# Shaping a nanobody against a DUF1491 protein

The target is a DUF1491 domain-containing protein from Alphaproteobacteria.

Target sequence: MLAMIVKLTCMTDGRLPTDLWVKAHVRRCSTEGVPVIVARRGDPHSGIVILKINQHDAGCRVMGQIRDLDGELGWLEALNGELVPEAEADAYIARQAERDPDLWVIEIEDRLGRHWVDGEII

Starting nanobody, numbered sequentially rather than by an antibody scheme: EVQLVESGGGVVQPGRSLRLSCAASGFTYKNDKQHWVRQAPGKGLEWIGNIDSGGTKNYNPSLKSLVTISRDDSTNTLYLQMNSLRAEDTAIYYCARYDEDEDDYSEYDEDYWGKGTLVTVSS

Modelled complex:
């Protein structure tokens, strides 16, 4: 029963398994000279990703994966898309991680706020 | 020094079949997964499928009827069989391989991915 449930959640999605997506993203950012930190390891197959974009003195932006009504995976700009102090971003992320043990937390450190994610921003 | 080298790409006519290879050298992982991924022009990465350390195969449901993944452990080679190719299958095809027990994802590692082999489906 559990195996059938896991299989169904993957059947409509051609996206990379989360651990492979993370490895690919770290590689992408590294070729641009942008540091990436995997602050929290989640479920390797179907964990969702929260992205902390650290713009240093300008603050942090947070983006999280979310499924729309059709089940398609996209990105939500958390905290109204605003740059916030790092402590506020960390507090938000900590609350999400407390509620979802499968969550990945990725930090990208770039003064220009670059993140290179593919897919729809909602 | 670890290397993944894809081969078998090229220009093929629609409706034909093609087998891609990914030869690995310079490492012995005990618990690795091996993936096929493709990227069509102007699009993001699309997962094709994998084979895990125990030999279990998993496929992208939208491609399952068109592809077969296999490997030969004696030659350390991963294969992708593609059938009934269409123009939409035009892409760069990559293999990716990593240890299931990897615990540091923050380091860049060129050995996780091959350089890709281009498949062009054109009449």

All structures and binding outcomes here are computed predictions, not laboratory measurements.

## The CDR3 loop along the target's helix

In the binder's CDR3 loop, Y98 hydrogen-bonds to target D19 and touches L20 and K23, while Y105 nestles among target D19, V22, K23, V38, R41 and W104. Binder D103 and S106 only graze the surface. Do Y to H at position 98, D to N at 103, Y to F at 105 and S to T at 106 make the binder stickier?

No, it is predicted to be about equally sticky, and the starting design remains the running best. The binder shifts: H98 still bonds to target D19, but F105 keeps only a backbone hydrogen bond to target R41. New contacts, including one from binder Q39 to target D118, may offset the lost packing.

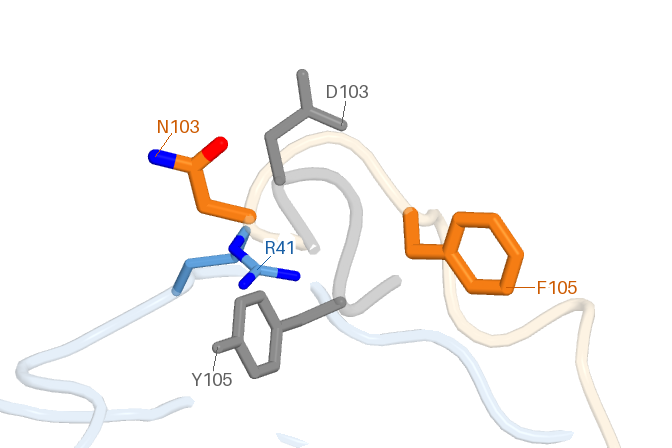
Y to F at position 105 and D to N at 103 near target R41, with the old binder laid onto the new pose (old side chains gray, new ones orange, target residues blue). Only one of the repeated predictions is pictured each time, with dashes for its possible hydrogen bonds; a bond that most other predictions lack is treated as absent in the text.

Binder E102 makes a backbone hydrogen bond to target R41, and binder Y108 has no lasting contact. Would a mutant with E to D at position 102 and Y to P at 108 bind better or worse?

Better, by prediction, and it becomes the running best. D102 keeps the backbone bond and adds a salt bridge to target K23. P108 rests against target V26 and S30, and both it and binder D111 gain backbone hydrogen bonds to target R27. The shorter acid may place its charge better, and proline may stiffen the loop, but neither swap is tested alone.

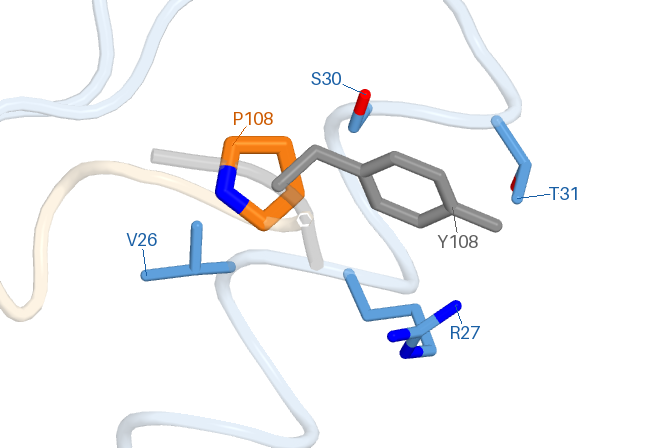
Y to P at position 108, with target V26, R27, S30 and T31.

Binder E107 just brushes target V26. Does E to K at position 107 do anything to binding at all?

Not really: the prediction is neutral, and the swap is dropped. K107 finds no lasting partner, which probably explains why reversing the charge matters so little.

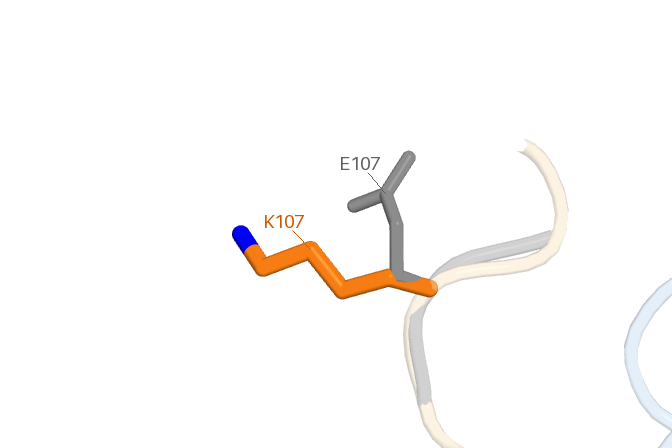
E to K at position 107, with no target residue close enough to draw.

Binder Y105 sits in the patch around target V38 and W104, while E107 lies at the interface's fringe. How would you describe the impact of Y to W at position 105 with E to K at 107?

Negligible for predicted binding, so neither is kept. W105 covers the same patch except for target V22, and binder D111 loses a salt bridge to target R27. Since the lysine is neutral alone, tryptophan seems a fair substitute for tyrosine, offering a similar flat face for packing.

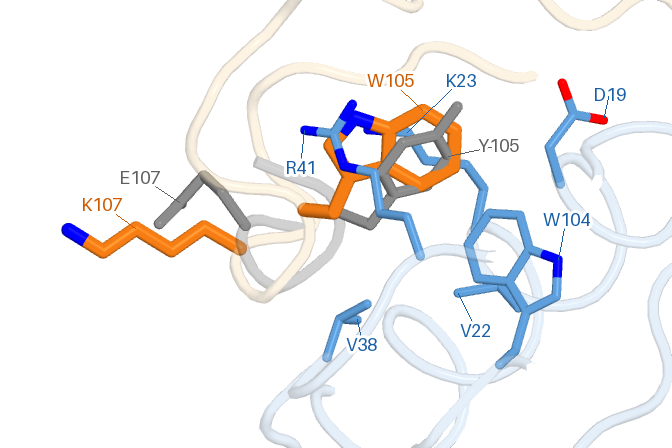
Y to W at position 105 and E to K at 107, with target D19, V22, K23, V38, R41 and W104.

Binder E110 makes only glancing contact with target K23. After E to G at position 110, does binding go down?

No, computed binding stays level, and the running best stands. G110 skims target K23 and R27. Binder D102 loses its backbone bond to target R41, and binder W113 leaves target A24 and R27. The glutamate side chain appears dispensable even so.

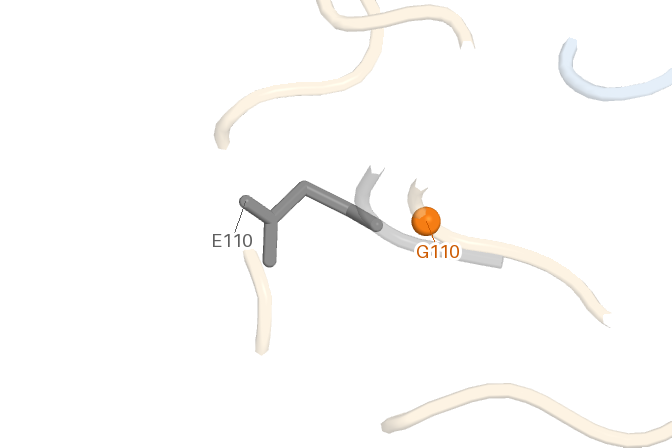
E to G at position 110, with no target residue near enough to show.

Binder K57, in CDR2, has no stable target contact. Binder D111 leans on target K23 and holds R27 through a salt bridge and a backbone hydrogen bond. Do K to I at position 57 and D to M at 111 make the binder stickier?

No, it is modelled as about equally sticky, and the mutant is set aside. I57 has no stable contact either. M111 gives up the salt bridge but keeps the backbone bond and lies against target K23 and A24, so nonpolar packing may make up for the lost charge pair.

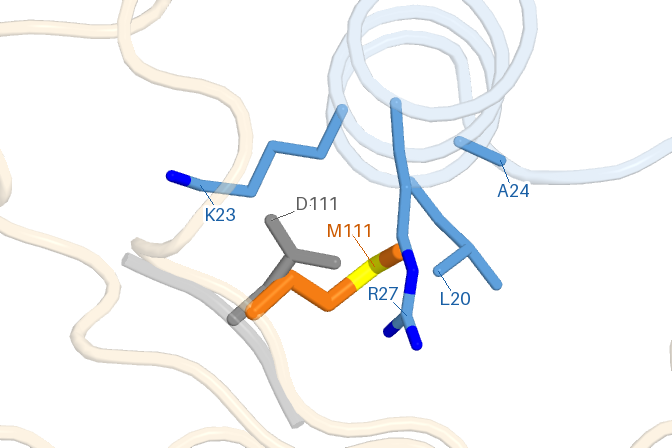
D to M at position 111, with target L20, K23, A24 and R27.

## The aromatic contacts and their acidic neighbours

Binder H35 touches target L20, binder Y98 and Y105 both meet target D19 and K23, and binder D111 pairs with target R27. Would H to K at position 35, Y to D at 98, Y to W at 105 and D to W at 111 bind better or worse than the running best?

Far worse, by prediction, and the swaps are discarded. No reliable binding position emerges, so there are no new contacts to read. Tryptophan at 105 is tolerated elsewhere, which points toward the other swaps. An aspartate at 98, for instance, could repel target D19.

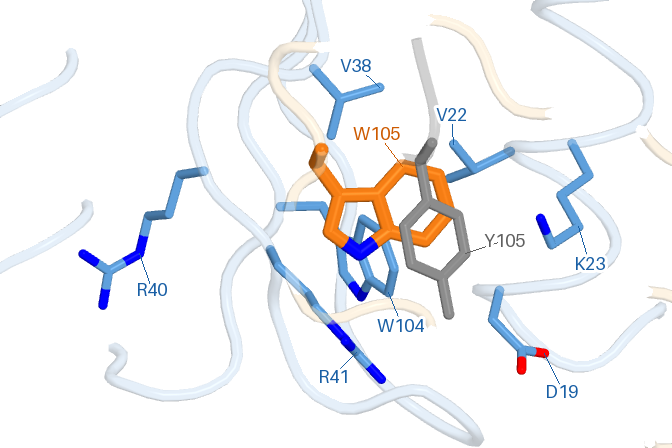
Y to W at position 105, with the mutant laid onto the earlier pose beside target D19, V22, K23, V38, R41 and W104.

Binder Y98 bonds to target D19, Y105 fills the patch by target W104, P108 rests on target V26 and S30, and E107 hardly makes contact. Do Y to N at position 98, Y to H at 105, E to G at 107 and P to T at 108 affect binding at all?

Yes, they weaken predicted binding, and none is kept. The binder moves, leaving N98 against target L20 and the other new residues without lasting contacts. Salt bridges from binder K33 to target D19 and binder D102 to target K23 disappear. Losing both tyrosines and the proline plausibly unseats the loop.

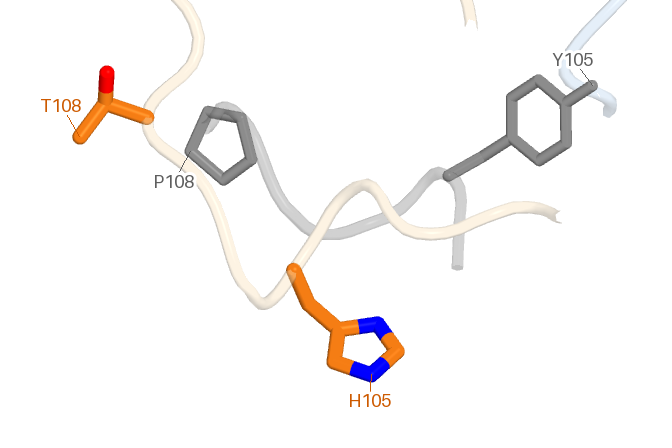
Y to H at position 105 and P to T at 108, with the old binder laid onto the new pose and no target residue close enough to draw.

Binder D103 only grazes target R41. What is the impact of D to W at position 103?

Negative for predicted binding, so the aspartate stays. W103 makes the same faint contact, while binder P108 and D111 lose their bonds to target R27. The bulky ring may disturb the loop farther along, so even a peripheral position can matter.

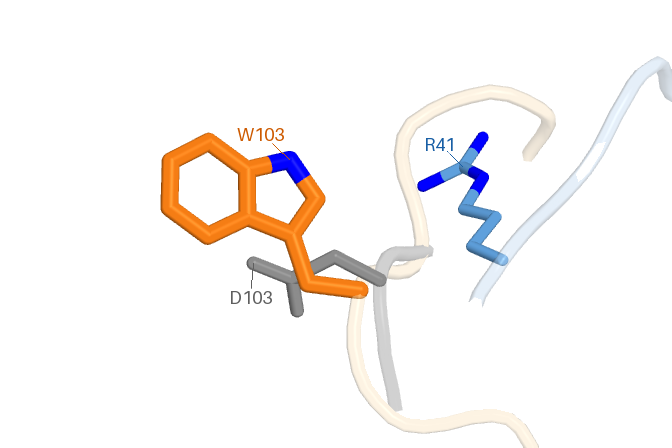
D to W at position 103, beside target R41.

Binder H35 rests on target L20, Y98 bonds to target D19, D102 pairs with target K23, and Y105 packs by target V38. After H to Y at position 35, Y to F at 98, D to E at 102 and Y to N at 105, does binding go down?

Yes, predicted binding falls steeply, and the running best is unchanged. The mutant cannot be placed on the target with confidence. Phenylalanine lacks tyrosine's hydrogen-bonding hydroxyl and asparagine lacks its broad ring; either loss could contribute, as could the other swaps.

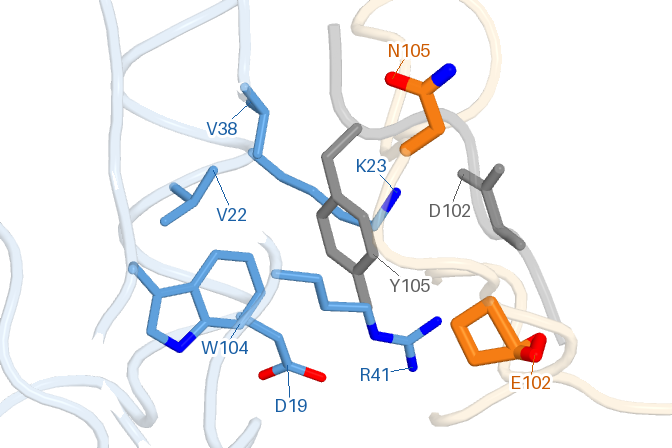
Y to N at position 105 and D to E at 102, with the mutant laid onto the earlier pose near target D19, V22, K23, V38, R41 and W104.

Back at binder D103, which brushes target R41, does D to E at position 103 make the binder stickier?

No, computed stickiness is about the same, and the swap is not adopted. E103 also just brushes that arginine. Unlike tryptophan, a slightly longer acid seems to leave the loop undisturbed.

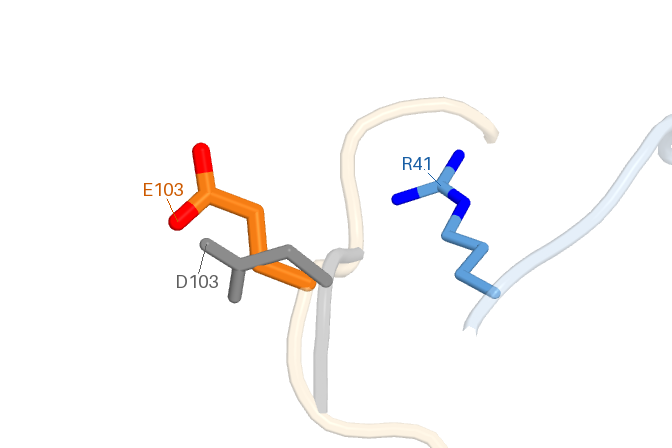
D to E at position 103, beside target R41.

## CDR2 and the span of CDR3

Binder K57 and D109 have no lasting contacts, E110 skims target K23, and Y98 engages target D19 and K23. Would K to R at position 57, Y to G at 98, D to G at 109 and E to I at 110 bind better or worse?

Much worse in the prediction, with no trustworthy arrangement of the complex, so the mutant is dropped. Losing Y98 is a likely cause, since it alone of these residues is firmly engaged, though the new glycines could also loosen the loop.

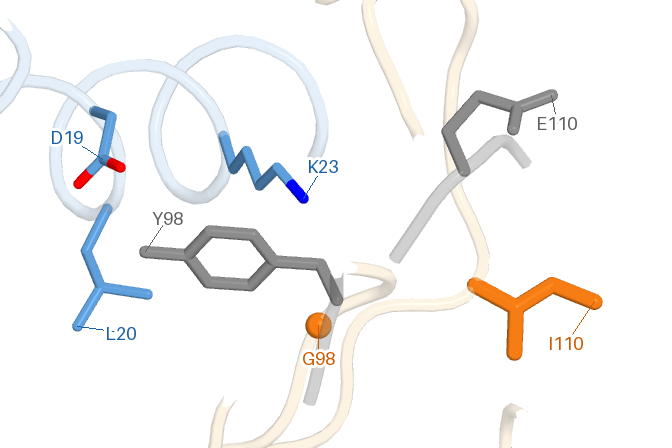
Y to G at position 98 and E to I at 110, with target D19, L20 and K23.

Binder D103 and E110 lie at the margins, Y105 occupies the patch by target W104, and D111 pairs with target R27. Do D to E at position 103, Y to W at 105, E to G at 110 and D to M at 111 do anything to binding together?

Yes, they strengthen predicted binding, and this mutant becomes the running best. W105 lies against target D19, K23, V38, R41 and W104. M111 meets target K23 and A24 and keeps the backbone bond to R27, while binder E103 and G110 make little or no contact. Each swap has already appeared in a neutral mutant, so small benefits may be adding up, but the contacts do not single out a cause.

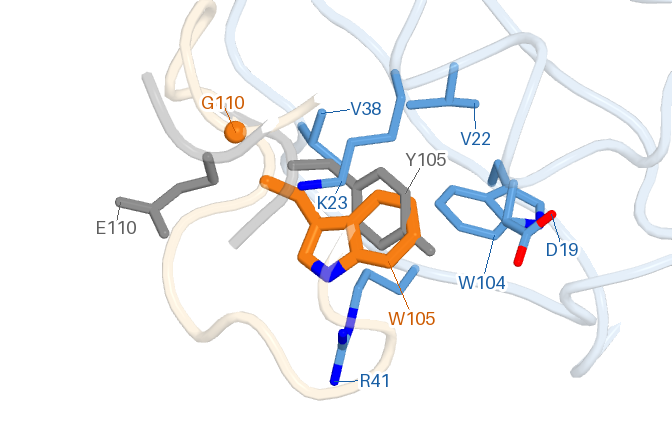
Y to W at position 105 and E to G at 110, with target D19, V22, K23, V38, R41 and W104.

Binder K57 still has no stable partner on the target. How would you describe the impact of K to I at position 57 on its own?

Positive for predicted binding, and the swap joins the running best. I57 makes no lasting contact, although binder P108 regains a backbone bond to target R27 that the previous mutant lacks. Any effect is presumably indirect and depends on context, since the same swap is neutral when paired with M111 in an earlier design.

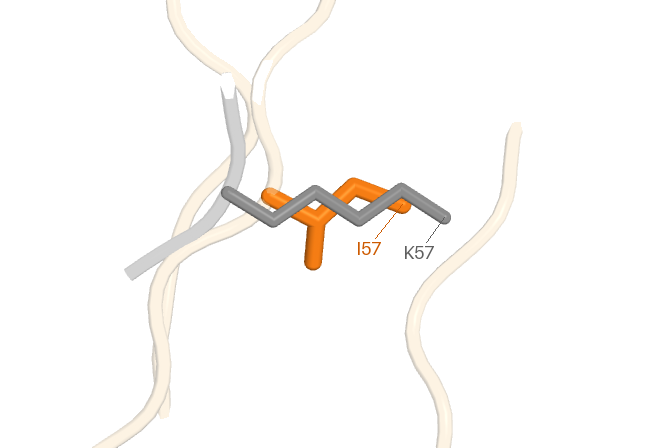
K to I at position 57, with no target residue within drawing range.

## The loop beside the target's V38 strand

Binder S106 now hydrogen-bonds to the backbone of target V38, and E107 grazes target V26. After S to V at position 106 and E to Y at 107, does binding go down?

Yes, modelled binding drops sharply, and neither swap is kept. V106 touches target I37 and V38 but has no hydroxyl for the hydrogen bond, and Y107 finds no steady partner. Binder Y98 also loses its hold on target L20. Nonpolar contact seems a poor replacement for the serine's bond, though the tyrosine may share the blame.

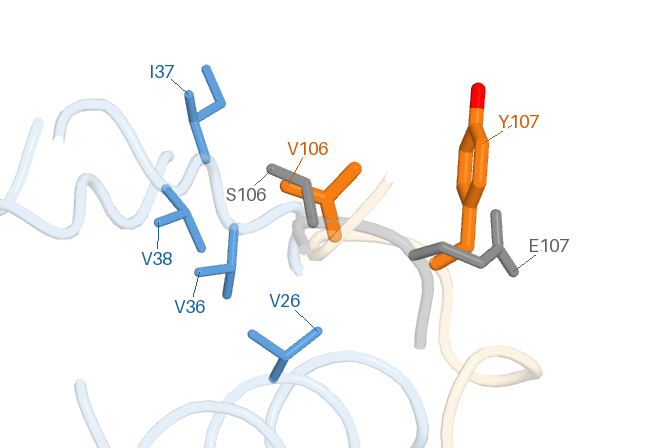
S to V at position 106 and E to Y at 107, with target V26, V36, I37 and V38.

Binder W105 covers the patch around target V38, R41 and W104, next to S106 and its bond to the strand. Do W to D at position 105 and S to Y at 106 make the binder stickier?

No, it is predicted to be far less sticky, and the running best holds. Y106 takes over much of the patch, and D105 forms a salt bridge with target K23. However, binder D102 loses its own bridge to that lysine, the serine's bond is gone, and binder Y98 leaves target L20. Moving the ring along by one position apparently cannot repay these losses.

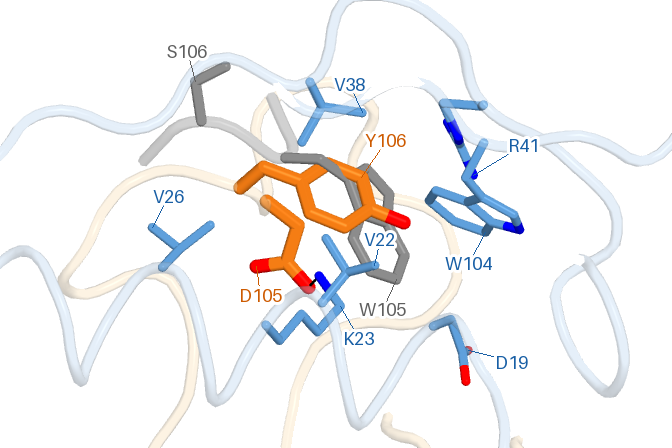
S to Y at position 106 and W to D at 105, with target D19, V22, K23, V26, V38, R41 and W104.

Binder S106 bonds to target V38, P108 and M111 line the target helix from K23 to S30, and Y112 just reaches target R27. Would S to L at position 106, P to I at 108, M to R at 111 and Y to Q at 112 bind better or worse?

Far worse, as computed, and the mutant is discarded. With no dependable structure of the complex, the reasons are tentative: the serine's hydroxyl and the proline's rigidity both vanish, and R111 would bring positive charge near target K23 and R27.

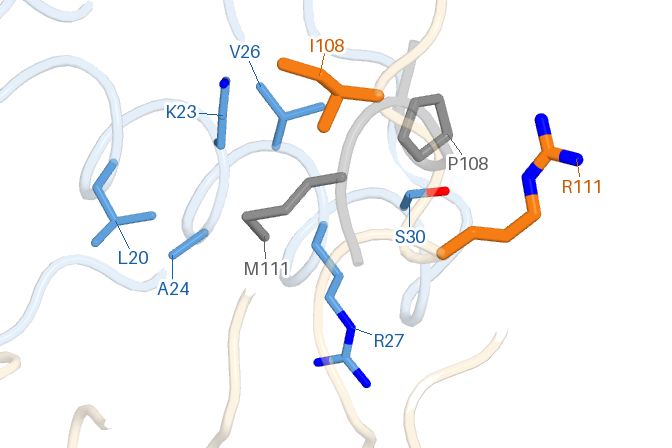
P to I at position 108 and M to R at 111, with target L20, K23, A24, V26, R27 and S30.

## The whole interface

The best design overall carries K to I at position 57, E to D at 102, D to E at 103, Y to W at 105, Y to P at 108, E to G at 110 and D to M at 111. It is predicted to bind far better than the start, with a confidently modelled interface.

Final sequence: EVQLVESGGGVVQPGRSLRLSCAASGFTYKNDKQHWVRQAPGKGLEWIGNIDSGGTINYNPSLKSLVTISRDDSTNTLYLQMNSLRAEDTAIYYCARYDEDDEDWSEPDGMYWGKGTLVTVSS

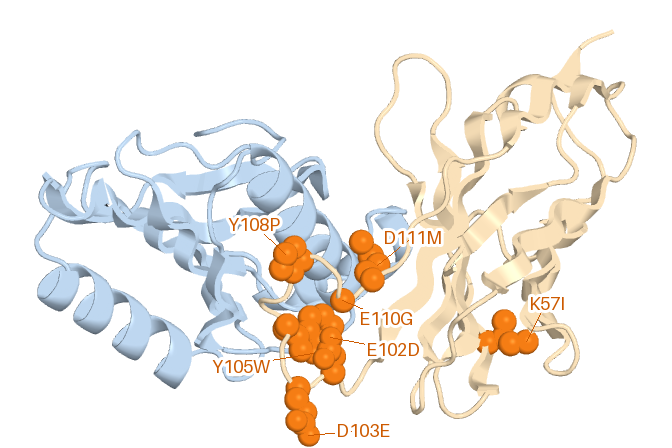
The final complex, with the target pale blue, the binder pale orange and side chains that differ from the start as orange spheres.

The predictions favor a binder that combines nonpolar framework contacts with a closely fitted CDR3. Binder V37, L45 and W47 gather around target L16, binder H35 and W113 cover target L20, and binder K33 pairs with target D19. Of these, only H35 is ever swapped, so their roles are inferred mainly from the structure.

In CDR3, they favor tyrosine at 98 to bond with target D19, a short acid at 102 for target K23, and tyrosine or tryptophan at 105 for the patch around target V38 and W104. Serine at 106 suits the target strand's backbone, while proline at 108 and methionine or aspartate at 111 fit along the helix. Isoleucine at 57 helps in the final setting, for reasons the contacts leave unclear.

The predictions argue against small polar residues in place of the rings at 98 and 105, nonpolar or bulky residues at 106, and tryptophan at 103. Only the last warning rests on a single swap; the others come from mutants that change several positions together.